# A minibinder against an Erythrobacteraceae lytic transglycosylase

The target is a lytic transglycosylase from Erythrobacteraceae.

Target sequence: MPITLSTALAALLLAPSAVPPEDAPAPITDLAQLPITEATAPRCAIAFAIVSQWQQEGDPRGQGWPDMQTGGAREFFVQAMAALMDAQRLDRSALLGVVARESERLQADGDDRIGAMMPACLSIKQAAGL

Starting binder sequence: NAASMSIDEIVDFILDRAEELLKDNPELKAKMRKELRRKLRRKAAASGSKRPSKMEILEAVLEVAEESGLDGEEALEILAMALFAL

All structures and binding effects described here are computed predictions, not laboratory measurements.

## Binder helices 3 and 4

Under M55->F/L58->A/F84->N, the predicted affinity of the starting binder falls steeply. Originally, M55 and L58 on binder helix 3 rest against target L96, while F84 on helix 4 sits in a pocket of target F48, A49, S52, M68, A73, R74 and F77. A small, polar asparagine probably suits that largely hydrophobic pocket poorly, but the mutant has no reliable pose to confirm this. The starting binder remains the parent sequence.

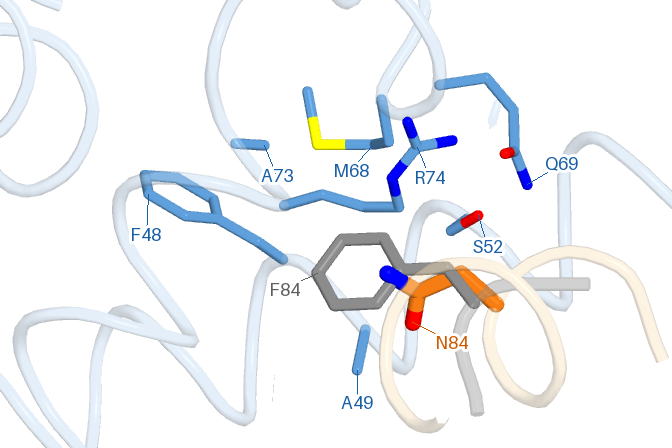
F84->N overlaid on the parent pose, with the old side chain gray, the new one orange and target residues, including F48, M68 and R74, blue. Throughout, dashed lines are the polar contacts of just the one model drawn; the description keeps to bonds found in a majority of the models.

The K54->I/L62->I/A80->L/F84->L mutant is assessed next, and its predicted binding is far weaker than that of the parent sequence. It cannot be placed confidently on the target. Leucine keeps binder position 84 hydrophobic but lacks the ring, and enlarging A80 may crowd its neighbor, target F77. The edits are dropped.

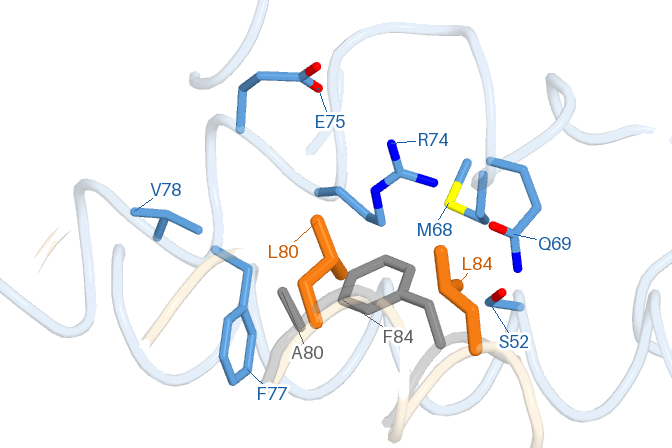
F84->L/A80->L overlaid on the parent pose, near target M68, R74 and F77.

Carrying K54->D/E59->L, the binder underperforms the parent sequence in predicted binding. L59 keeps the contact with target L96 and adds target S93, while D54 loses the lysine's faint touch on target Q53. These small shifts do not clearly explain the decline, and neither edit is kept.

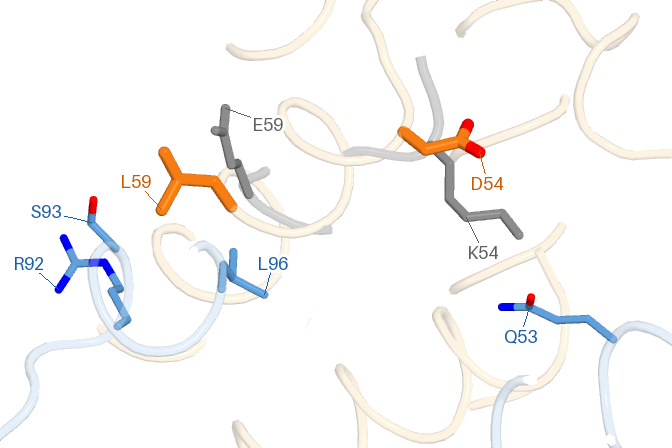
E59->L/K54->D with target Q53, S93 and L96.

## Around target M85 and R92, and the F48 pocket

L62->M/G72->I is expected to strengthen the complex. Binder M62 lies against target R92 and L96, as the leucine did. G72 had no stable contact, whereas I72 reaches target M85 and R92. Covering the methionine and the arginine's hydrocarbon stem plausibly outweighs the lost contact between binder E59 and target L96, though either edit could be responsible. This mutant becomes the parent sequence.

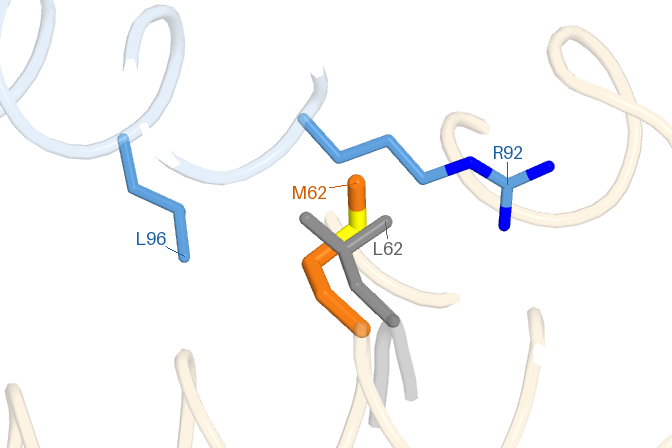
L62->M beside target R92 and L96.

For L58->P/E66->Y/F84->Y/L86->Q, the prediction is strongly unfavorable. No dependable pose emerges, so any explanation is tentative. Proline may disrupt binder helix 3, and tyrosine at 84 brings a hydroxyl into a pocket that may have no room for it. The parent sequence stays.

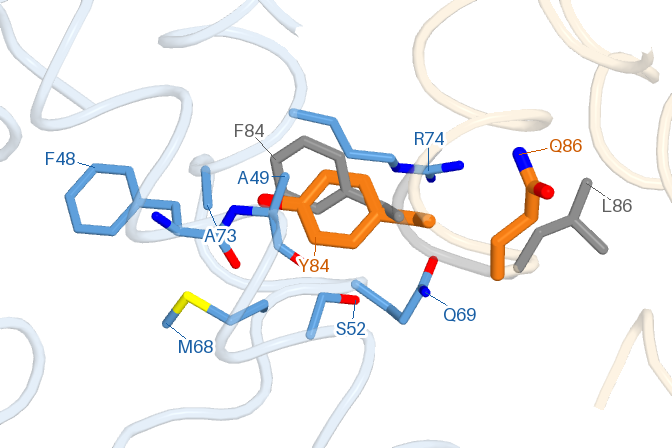
F84->Y/L86->Q overlaid on the parent pose, near target F48, S52 and M68.

In the E59->F/L70->E/I72->D/L86->H mutant, modelled recognition of the target is much poorer. In the parent sequence, binder L70 makes a backbone hydrogen bond to target R92, and I72 covers target M85 and R92. The mutant's placement is uncertain, but aspartate against a methionine is a likely mismatch, even with an arginine nearby. The edits are discarded.

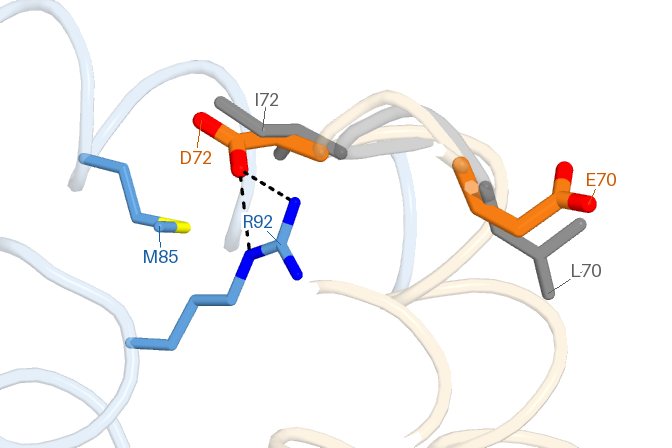
I72->D/L70->E with target M85 and R92.

## The target helix from E75 to M85 and its neighbors

Under K54->G/L76->I/L86->Q, computed affinity drops sharply. Binder K54 and L86 only graze target Q53, whereas L76 nestles among target V78, M81, A82 and M85. Isoleucine branches closer to the backbone and may fit there badly, while glycine may loosen helix 3. Without a trustworthy pose, both remain guesses. The parent sequence is unchanged.

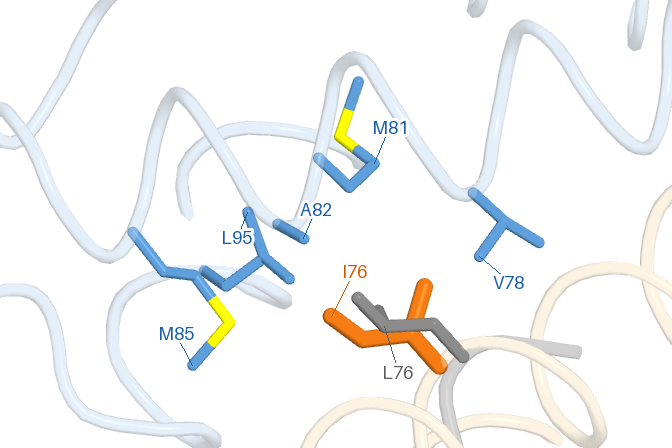
L76->I among target V78, M81, A82 and M85.

For the D71->S/E73->R/L83->A mutant, predicted binding is stronger than that of the parent sequence. Binder E73 hardly reached target V78, but R73 lies against it and forms a salt bridge with target E75, plausibly turning repulsion into attraction. S71 remains at the fringe of target R92.

Shrinking L83 gives up close contact with target A49 and F77 and a backbone hydrogen bond to target Q53. In possible compensation, binder L79 now meets target F77, and binder E59 regains target L96. All three edits are carried forward.

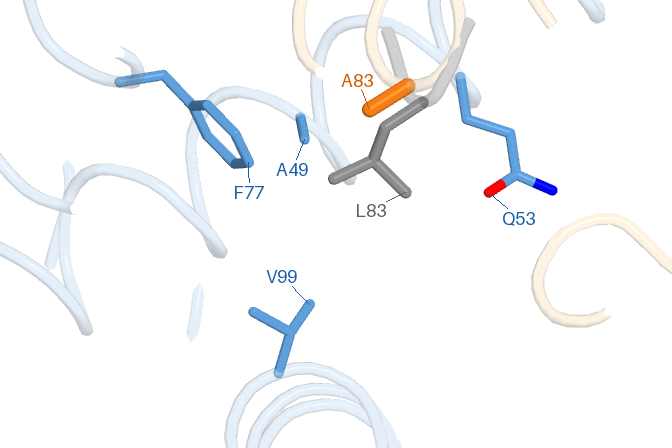
L83->A near target A49, Q53 and F77.

## Target R92, L96 and the edge at A49

With N1->E/M62->D/L79->Y, the binder falls far short of the parent sequence in predicted binding. D62 gains a salt bridge with target R92, Y79 still contacts target F77 and L96, and E1 has no lasting partner. However, binder K54 and L70 lose their hydrogen bonds to target Q53 and R92, and binder E59 leaves target L96. Burying polar groups beside that leucine may cost more than a salt bridge returns. The mutant is set aside.

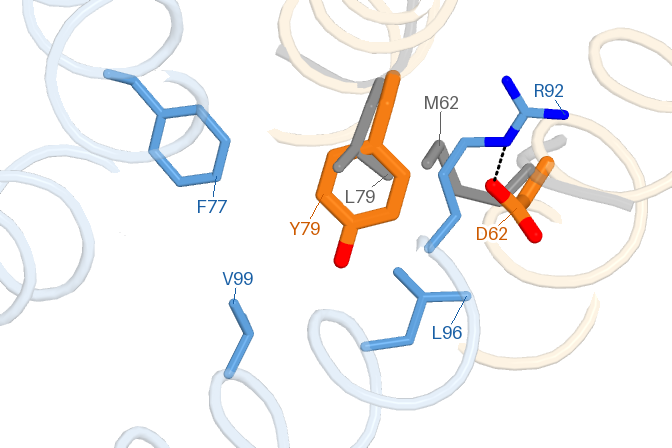
M62->D/L79->Y with target F77, R92 and L96.

E35->I/V64->A/A65->S/M81->I is expected to tighten the complex. Binder A65 only brushed target R92, whereas S65 hydrogen-bonds to it through both backbone and hydroxyl. Positions 35 and 64 make no stable target contact, and binder position 81 skims target R74 before and after. The serine is the likeliest contributor, although it is not tested alone. All four edits enter the parent sequence.

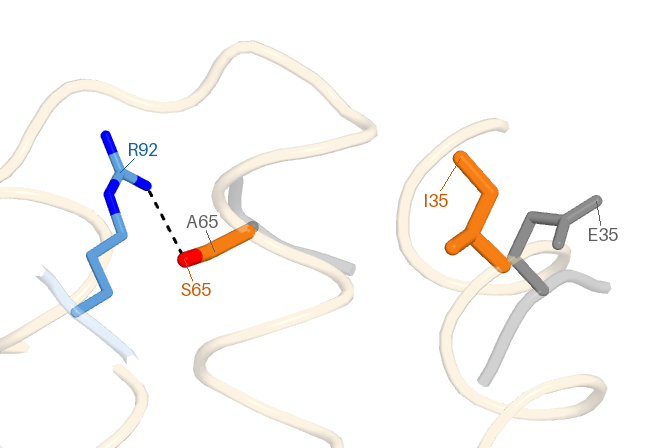
A65->S/E35->I, with target R92 drawn.

The computed effect of E66->M/I81->V/A83->R on binding is unfavorable. Binder M66 still leans on target R92 but no longer offers an opposite charge, and V81 remains marginal at target R74. R83 makes fuller contact with target A49, yet a long, charged side chain may be ill suited to this nonpolar spot. None of the edits is retained.

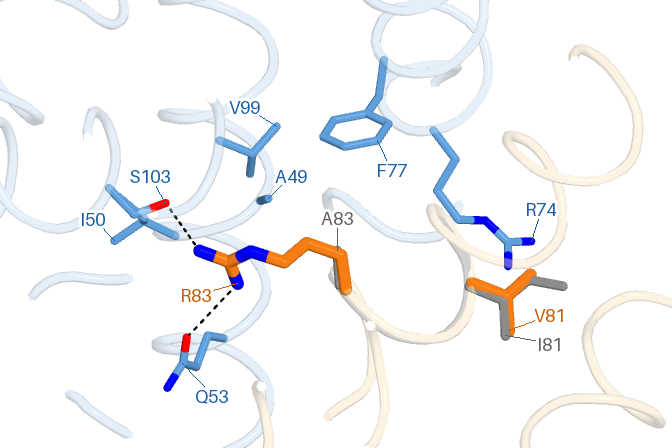
A83->R/I81->V near target A49, Q53, R74 and F77.

## The hydrophobic surface around target F77

In the L76->I/E77->V/F84->M mutant, predicted recognition is far poorer. Binder I76 and V77 keep their predecessors' partners, and M84 occupies the pocket but misses target M68. Elsewhere, binder A75 and I81 gain contact with target R92 and R74, while binder R73 and L79 lose target V78 and L96. Touching much the same residues apparently does not ensure an equally good fit. The parent sequence stands.

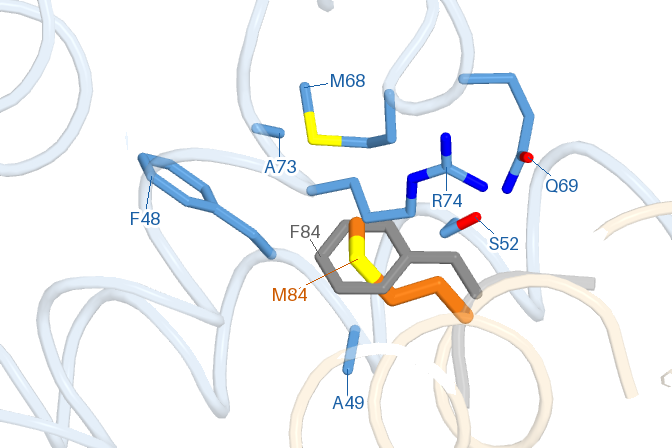
F84->M among target F48, S52, M68 and R74.

Under L76->V/A80->V, modelled affinity declines steeply. The mutant finds no convincing pose. Valine may be too short to replace binder L76 against target M81 and M85, yet too wide to replace A80 against target F77. It also favors helices less than either residue. Both edits are dropped.

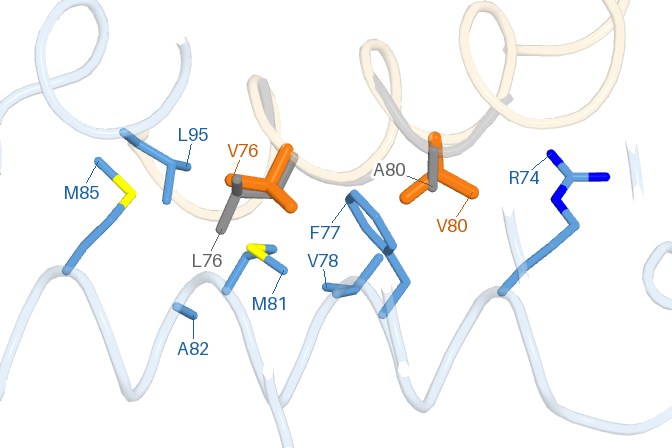
L76->V/A80->V with target F77, V78, M81 and M85.

When L58->V/E59->D/M62->L/E77->R is assessed, predicted binding is much weaker than that of the parent sequence. Each edited position keeps its partners, but binder R73 loses both target V78 and the salt bridge with target E75, and binder L79 loses target L96. One possibility is that the new R77 repels R73, a helical turn away. The edits are not kept.

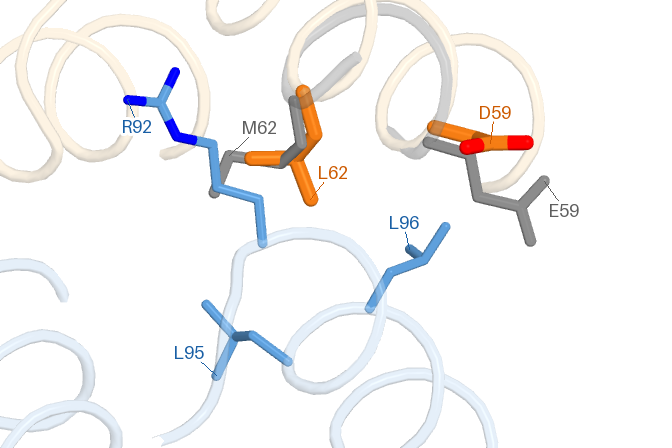
M62->L/E59->D beside target R92, L95 and L96.

Bearing I81->W/F84->W, the binder is predicted to trail the parent sequence by a wide margin. W81 now presses on target R74. W84 stays in the pocket, trading a backbone hydrogen bond to target S52 for one to target Q56 and bonding to the backbone of target M68. Binder L76 loses target V78, suggesting that the bulkier rings shift helix 4. The mutant is discarded.

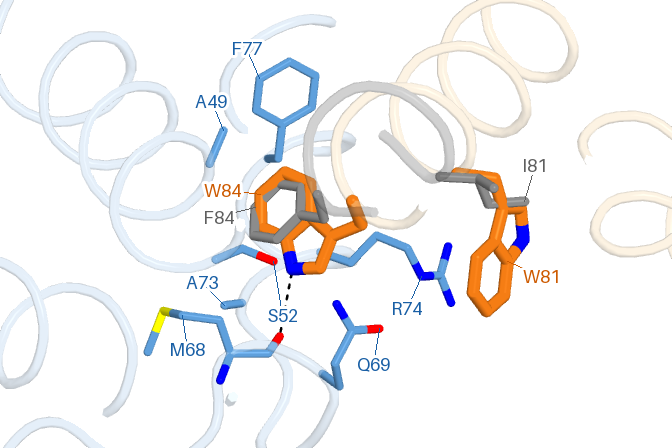
F84->W/I81->W among target M68, Q69, R74 and F77.

I72->F/A80->L is expected to weaken the complex greatly. In the parent sequence, binder I72 meets target M85 and A80 meets target F77. Enlarging both may keep helix 4 from seating, though there is no reliable pose to inspect. The parent sequence is retained.

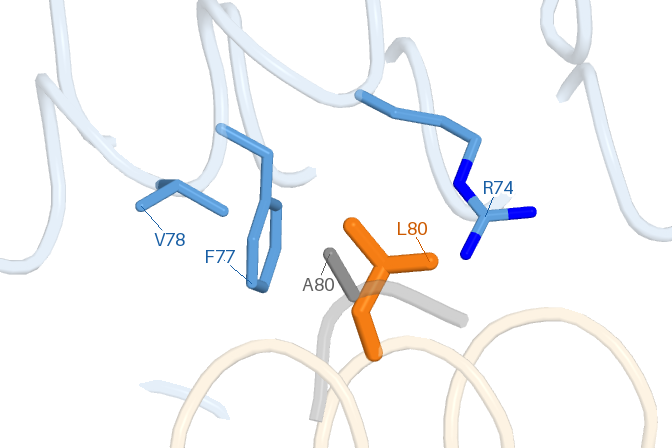
A80->L near target R74, F77 and V78.

## The whole interface

The best design carries E35->I/L62->M/V64->A/A65->S/D71->S/G72->I/E73->R/M81->I/L83->A. It has a confidently modelled interface and is predicted to bind far better than the starting binder.

Final sequence: NAASMSIDEIVDFILDRAEELLKDNPELKAKMRKILRRKLRRKAAASGSKRPSKMEILEAVMEASEESGLSIREALEILAIAAFAL

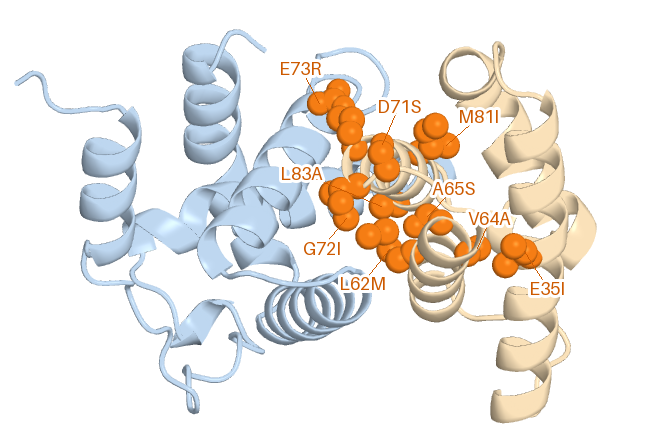
The final complex, with the target pale blue, the binder pale orange and side chains that differ from the start as orange spheres.

The predictions favor a closely fitted hydrophobic face on binder helix 4: phenylalanine at 84 in the pocket by target F48, alanine at 80 against target F77, and leucine at 76 among target V78, M81, A82 and M85. Every mutant altering one of these fares far worse, although each carries more than one edit.

Around that core, they favor nonpolar side chains at binder 62, 72 and 79, here methionine, isoleucine and leucine, with a small residue at 83. The preferred polar partners are arginine at 73 for target E75 and serine at 65 for target R92. These preferences also rest on combined edits.

The predictions argue against resizing or reshaping the core side chains, placing acids at binder 62 or 72, and putting proline in helix 3. An added contact or salt bridge appears to help only when the existing fit largely survives.